# Mutating a minibinder against an HTH iclR-type domain-containing protein

Target, an HTH iclR-type domain-containing protein: MDGKSAFRRVFGDSPMIKVIDFLLNERGLYDYTLSEISENSGVSWSTLHRIFPKLMKMGIVEQTRKIGNAKLYRLNEKNPLVKELINLDNRLSDYFIERELEKQKTLKHPMTA

Starting binder and first baseline: MTREELAEIIERYDPRFRRNTPAILAGSTEAPPLPPDRSPSLTPAEVRAAWQRRYEFYRDRFERFAALL

Co-folded model of the target and the binder:
Amino acid sequence: MDGKSAFRRVFGDSPMIKVIDFLLNERGLYDYTLSEISENSGVSWSTLHRIFPKLMKMGIVEQTRKIGNAKLYRLNEKNPLVKELINLDNRLSDYFIERELEKQKTLKHPMTA
Amino acid sequence: MTREELAEIIERYDPRFRRNTPAILAGSTEAPPLPPDRSPSLTPAEVRAAWQRRYEFYRDRFERFAALL
């Protein structure tokens, strides 16, 4: 039905979680301006400005470069805490997929019939 | 369960998977084309390698689950 990630299903939809979830989705390829983070995460500009300094201070996000006047940011994959967060996100996805497959298997094809 | 049905379940819990579904179902060894809407922070060669590695991650996940069917 909805496409809500496993991460958000477990941790909820607070602004902090929405931003982290977006950054986890895009790890390793791109960096983003705050405007792009706001748009893609669904967190308002004012709310993002309130919470983003905390993400920077914790070392969860890093500034990568500046294009003109715009600073760009991405998930700080060098941080061991972030590495564990990425691992958890993948494990959460696997967990829910596996449970859904087991449920489907039981409903459609009895294992021992 | 068909491979298409499996892809739908995976997409339900990891929406990022959707970009890769057609190539995975087709059995492609190569990543789909990059989306045209972003300037990458990496060199073109680095972007291509990262994009391919990410595709392989999702393909390997799909095949791992498919083997359980």

All structures and outcomes here are computed rather than measured, with each design judged at its predicted interface.

1. Problem: Binder R12, in helix 1, forms a salt bridge with target E100, while binder L68, in helix 3, has no steady partner. Do R12N and L68E hurt predicted binding? Solution: Yes, severely, and the baseline stays. The mutant cannot be placed reliably on the target. Losing a positive charge and adding a negative one near an acidic target helix may be responsible, but neither mutation is tested alone.

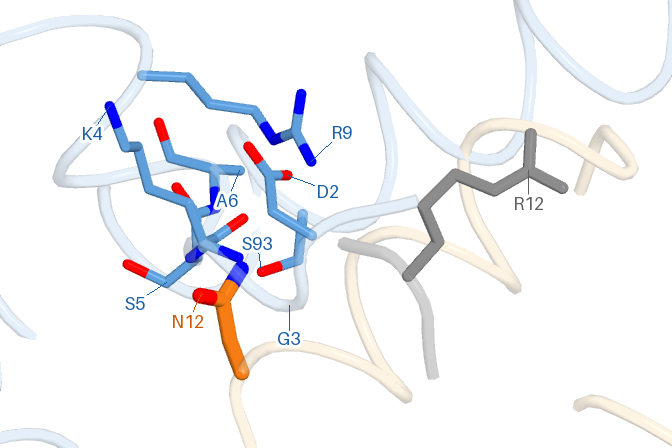
R12N laid onto the baseline pose near target D2 through A6, R9 and S93, with the old side chain gray, the new one orange and target residues blue. Here and below, any dashes link polar atoms that lie close in one sampled model; some don't hold up in repeat predictions, and the text doesn't count them.

2. Problem: Binder I10, in helix 1, rests against target I97. Binder R54, in helix 3, touches target L29 and hydrogen-bonds to the backbone of target N25. Does the I10Y, R54N mutant retain less predicted affinity than the baseline? Solution: Yes, it retains less and is set aside. Y10 still meets target I97, but N54 has no lasting contact, and binder I9 loses target L101. The bulkier ring, the shorter side chain at 54, or both could be the cause.

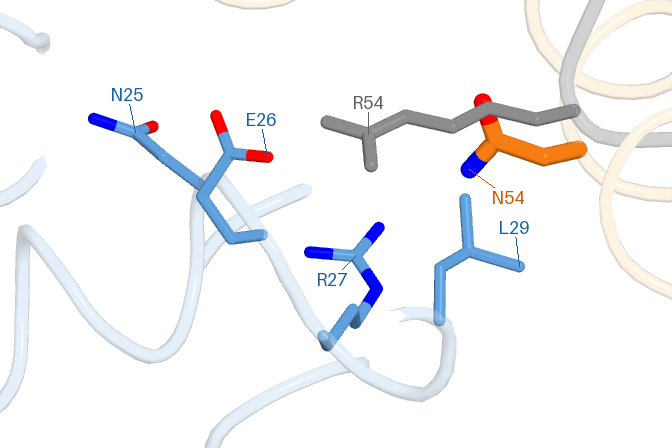
R54N beside target N25, E26, R27 and L29.

3. Problem: Binder D14, in a loop, grazes target S93, and binder F65, in helix 3, lies against target D94, I97, E98 and L101. If the baseline acquires D14K and F65M, which way does predicted binding move? Solution: Sharply downward, so neither is kept. No dependable bound arrangement emerges, leaving no contacts to show whether the charge reversal or the lost ring matters more.

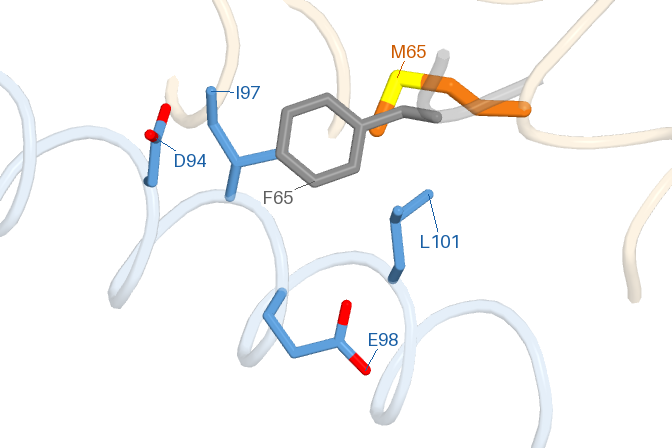
F65M with target D94, I97, E98 and L101.

4. Problem: Binder I9, in helix 1, sits against target E100 and L101. Does I9Y hurt modelled binding? Solution: Yes, greatly, and the baseline stands. The binder's placement on the target becomes uncertain. A plausible reading is that tyrosine is too large for the space between the two helices, where the compact isoleucine fits.

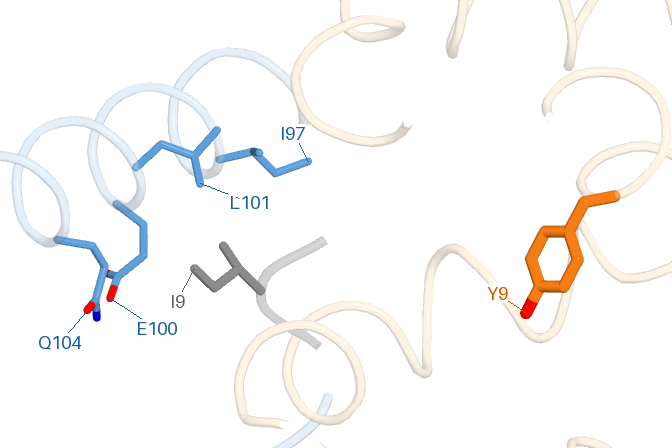
I9Y laid onto the baseline pose, near target I97, E100, L101 and Q104.

5. Problem: Binder F65 covers both nonpolar target residues, I97 and L101, and acidic ones, D94 and E98. Does the F65K mutant retain less computed affinity? Solution: No, it retains about the same, and F65 stays. Lysine lays its carbon chain along target I97 and L101 and forms salt bridges with D94 and E98. These may offset the missing ring and losses elsewhere, including the bridge from binder R64 to target D94.

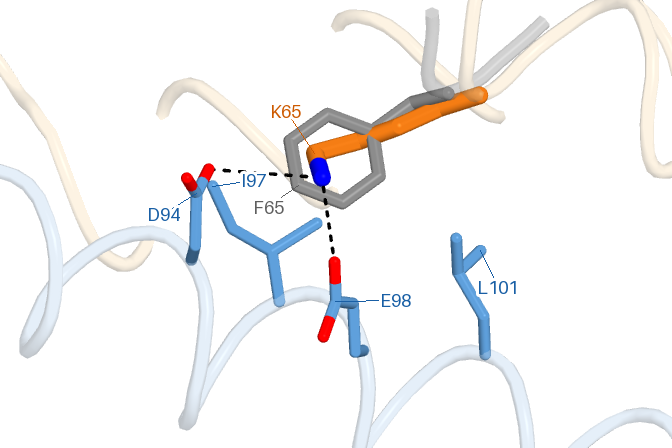
F65K among target D94, I97, E98 and L101.

6. Problem: Suppose the same binder ring, spanning target D94, I97, E98 and L101, is replaced through F65L. Where does predicted binding go? Solution: Probably nowhere; it stays flat, and the baseline is unchanged. Leucine reaches only target L101, which suggests that the ring's wider coverage is dispensable.

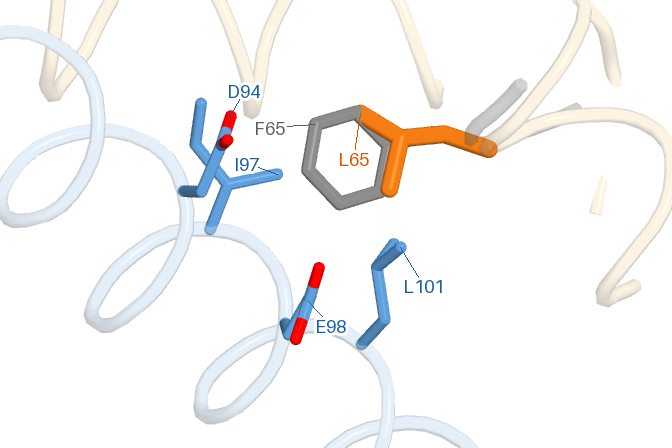
F65L facing target D94, I97, E98 and L101.

7. Problem: Binder R19, in helix 2, only brushes target E26. Does R19K hurt predicted binding? Solution: No, it is essentially unchanged, and R19 remains. Lysine brushes the same residue, although binder Y13 loses its hydrogen bond to target E100. Keeping the charge at a marginal contact probably makes this an easy swap.

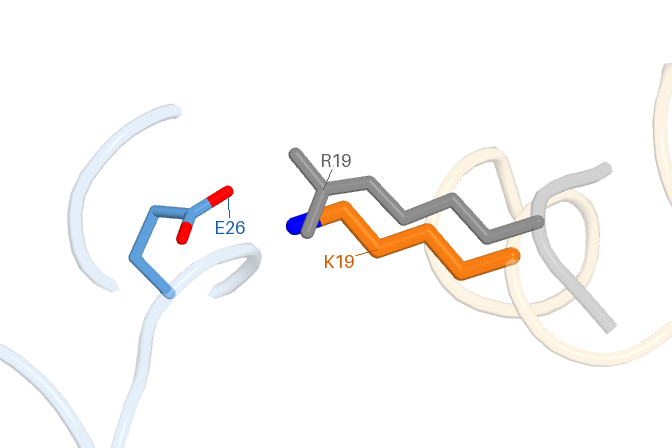
R19K near target E26.

8. Problem: Binder I10 contacts target I97, while binder F17, in helix 2, has no consistent contact with the target. Does the I10L, F17A mutant retain less predicted affinity? Solution: No, it holds more and becomes the baseline. L10 still meets target I97, and A17 stays out of contact. Binder P15 gains target K4, and binder R54 gains a salt bridge to target E26, while losses include the bridge from binder R61 to target D94. The helices may settle a little differently, but this pair alone cannot show which mutation helps.

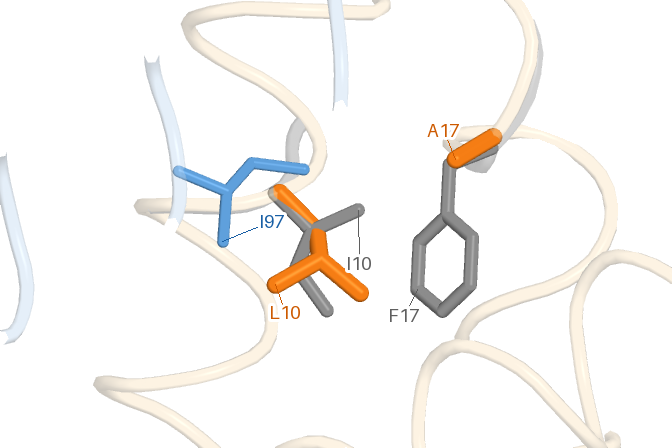
I10L and F17A, shown with target I97.

9. Problem: Binder R54 now lies against target E26, with a salt bridge to its side chain and a hydrogen bond to its backbone. If the baseline acquires R54Q, which way does computed binding move? Solution: It stays about level, and R54 is retained. Glutamine finds no steady partner, but binder I9 meets target I97 and binder R61 regains target D94. Such adjustments may compensate, so a well-connected residue need not be essential.

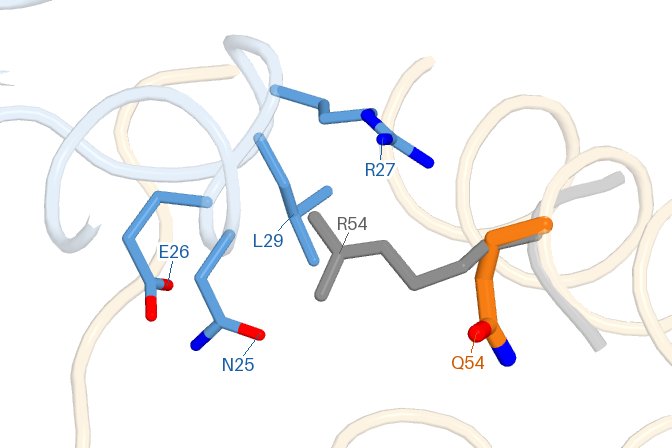
R54Q near target N25, E26, R27 and L29.

10. Problem: Binder V47, in helix 3, scarcely reaches L29 and Y30 on a target loop. Does V47M hurt predicted binding? Solution: No, it helps, and it joins I10L and F17A in the baseline. Methionine settles against both residues, although binder R38 loses target Y32. The longer, flexible, nonpolar side chain probably fills a gap that valine leaves over this hydrophobic patch.

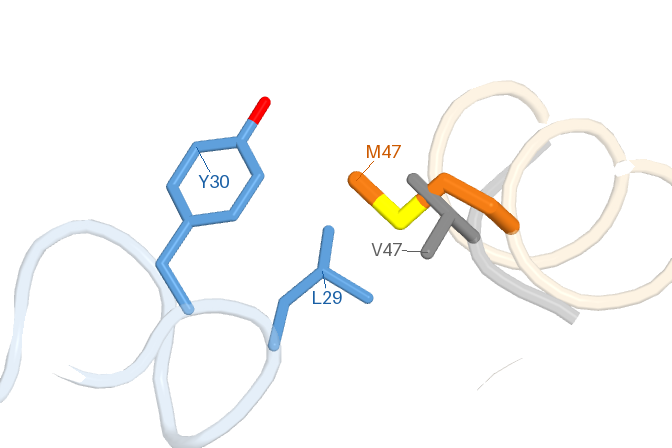
V47M beside target L29 and Y30.

11. Problem: Binder L6, in helix 1, leans on target L101. Binder R54 engages the target's N25 backbone, E26 and R27. Does the L6V, R54K mutant retain less modelled affinity? Solution: Yes, far less, and it is dropped. V6 hardly reaches target L101, and K54 touches target E26 and L29 without a salt bridge, still close to the positive R27. Binder R16 also loses its bonds to target D21. Thinner packing and lost polar contacts may both contribute.

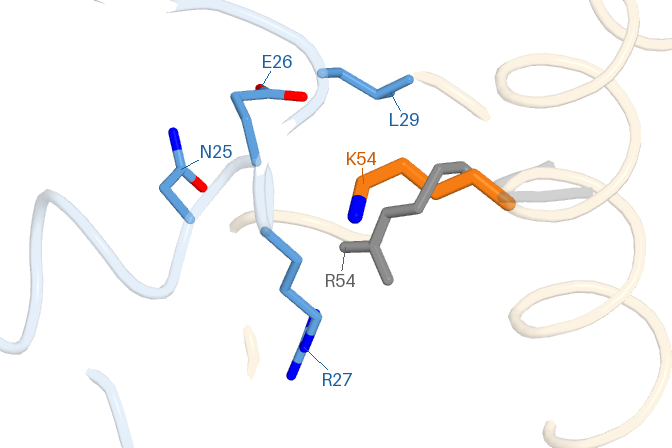
R54K with target N25, E26, R27 and L29.

12. Problem: Binder D14 skims target S93, and binder R54 forms its salt bridge with target E26. If R54K comes with D14F instead, where does predicted binding go? Solution: Downward, most likely, so the baseline holds. F14 rests on target S93, while K54 touches target L29 and hydrogen-bonds to the backbone of target R27. Both K54 mutants lack the E26 bridge, but so does the neutral R54Q, so that loss alone is an unlikely explanation.

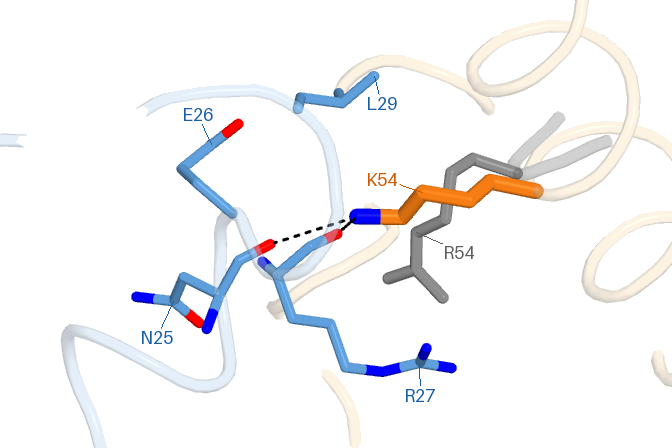
R54K in the mutant carrying D14F, near target N25, E26, R27 and L29.

13. Problem: Binder R12 pairs with target E100 and uses its backbone to hydrogen-bond to target R9, while binder D14 lightly touches target S93. Do R12Y and D14Q hurt computed binding? Solution: Yes, badly, and neither is kept. The binder shifts, with Y12 against target G3, K4, S5 and N25, and Q14 unpartnered. Binder M1 and L6 leave target L101, and binder I9 leaves target E100. The original pair may help hold helix 1 in register.

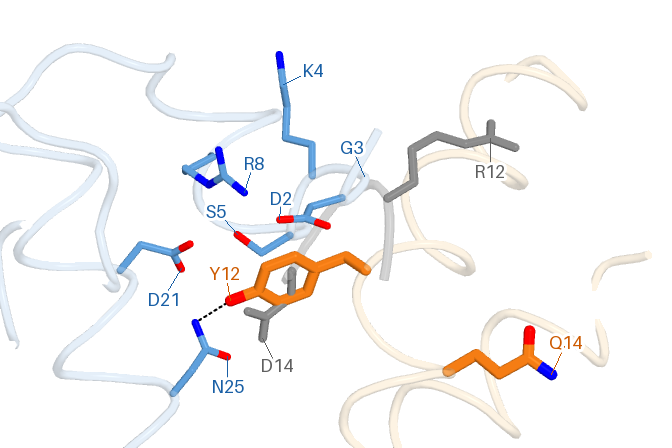
R12Y and D14Q, with the old binder laid onto the new pose, near target G3, K4, S5, D21 and N25.

14. Problem: Binder L10 touches target I97, and binder P40, in the long loop, touches target R65. Does the L10K, P40I mutant retain less predicted affinity? Solution: Yes, much less, and the baseline stays. K10 still meets target I97, I40 meets target Y30, and binder R61 replaces R64 in the bridge to target D94. These modest changes do not explain so large a fall. Burying a charge or losing proline's stiffness might.

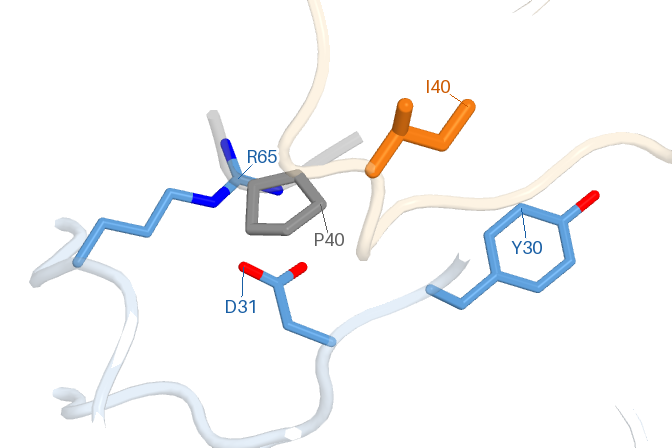
P40I, with the old binder laid onto the new pose, near target Y30, D31 and R65.

15. Problem: Binder L10 rests on target I97. If L10I restores the starting residue, which way does modelled binding move? Solution: Probably nowhere, and L10 is kept. Isoleucine holds the same contact, and binder I9 regains target L101. Either isomer serves here, hinting that F17A matters to the gain in mutant 8, although it is never tested alone.

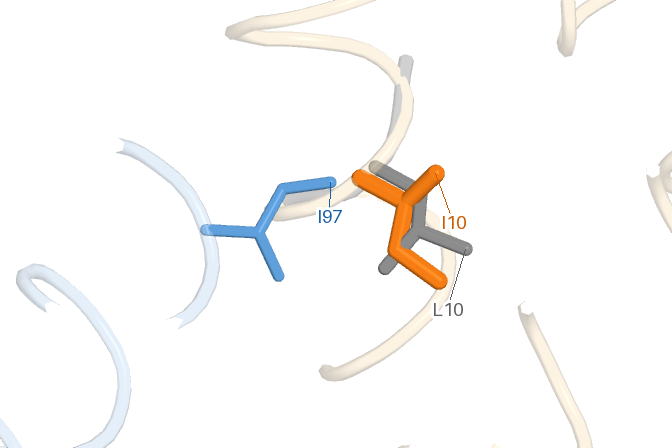
L10I next to target I97.

16. Problem: In helix 3, binder Y58 grazes target N25, and the backbone of binder L68 hydrogen-bonds to target K105. Do Y58I and L68S hurt predicted binding? Solution: Yes, and both are discarded. I58 has no steady partner, S68 only brushes target L101, and binder P15 trades target K4 for N25. The larger original side chains may support the binder's own fold, though the contacts do not settle this.

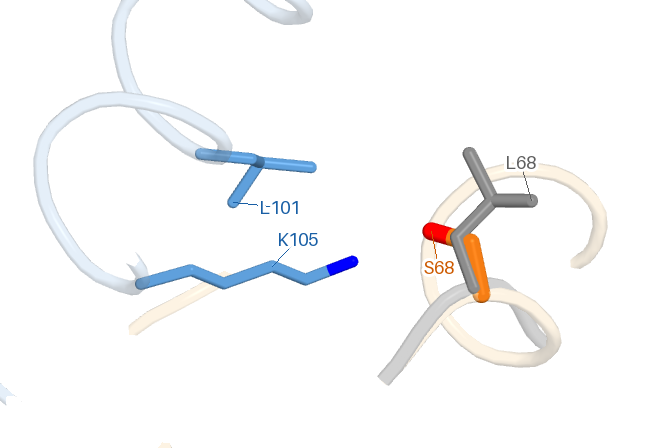
L68S near target L101 and K105.

17. Problem: Binder R16, in helix 2, forms salt bridges with target D21 and D89 and lies against target L24 and N25. Binder F65 covers target D94, I97, E98 and L101. Does the R16G, F65I mutant retain less computed affinity? Solution: Yes, it retains less, leaving the baseline in place. G16 keeps only a faint touch on target N25, while I65 holds target I97 and L101. Since position 65 tolerates leucine and lysine, losing the arginine is the likelier cause, though it is not isolated.

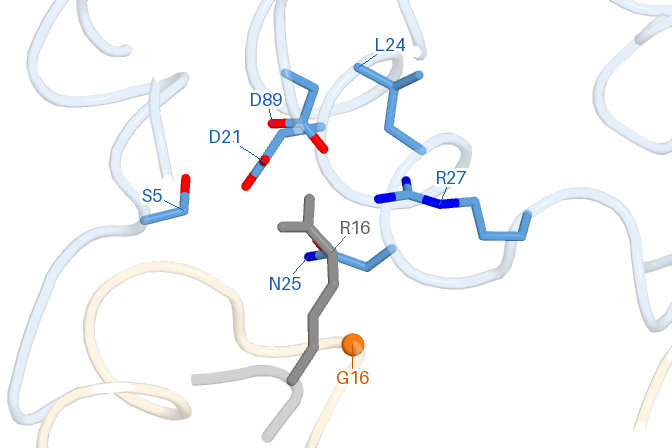
R16G among target S5, D21, L24, N25, R27 and D89.

18. Problem: Binder R19 and R54 both form salt bridges with target E26. If the baseline acquires R19Y and R54Q, where does predicted binding go? Solution: It stays roughly flat, and neither is adopted. Y19 lies against target E26 and hydrogen-bonds to it, while Q54 has no lasting contact. Binder Y13 also gains contacts with target A6 and S93. These may compensate, or the bridges may simply contribute little.

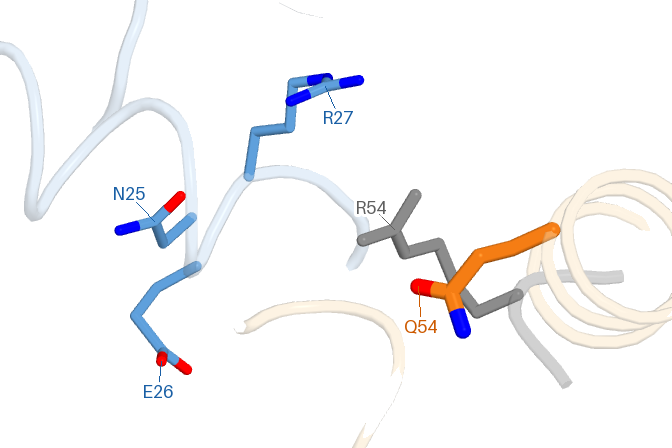
R54Q beside target N25, E26 and R27.

The best design overall carries I10L, F17A and V47M. It ranks far above the start, and its interface is predicted with confidence.

Final sequence: MTREELAEILERYDPRARRNTPAILAGSTEAPPLPPDRSPSLTPAEMRAAWQRRYEFYRDRFERFAALL

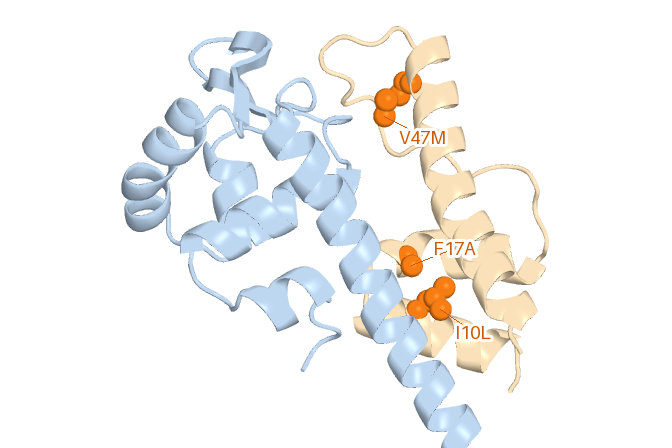
The whole final complex, with the target pale blue, the binder pale orange and side chains that differ from the start as orange spheres.

The predictions favor a binder that covers two hydrophobic areas of this target. Along the target helix bearing F96, I97, E100 and L101, they favor medium-sized aliphatic side chains: binder L6, I9, and leucine or isoleucine at 10. Binder Y13 also lies across this helix, although it is never varied. At target L29 and Y30, they favor the reach of methionine at binder position 47, alongside binder W51. This is the only gain traced to a single mutation. Alanine at binder position 17, off the interface, accompanies the other gain.

Around that packing, the favored designs keep binder R12 opposite target E100 and binder R16 opposite target D21 and D89, though the evidence comes from paired mutations. Other binder positions are more forgiving: 65 accepts phenylalanine, leucine or lysine, 54 accepts glutamine, and 19 accepts lysine or, alongside R54Q, tyrosine.

The clearest thing to avoid, by these predictions, is a large ring such as tyrosine at binder position 9. Paired mutants also argue, less directly, against shortening binder L6, putting a charge or a ring at 10, or replacing binder D14, P40, Y58 or L68.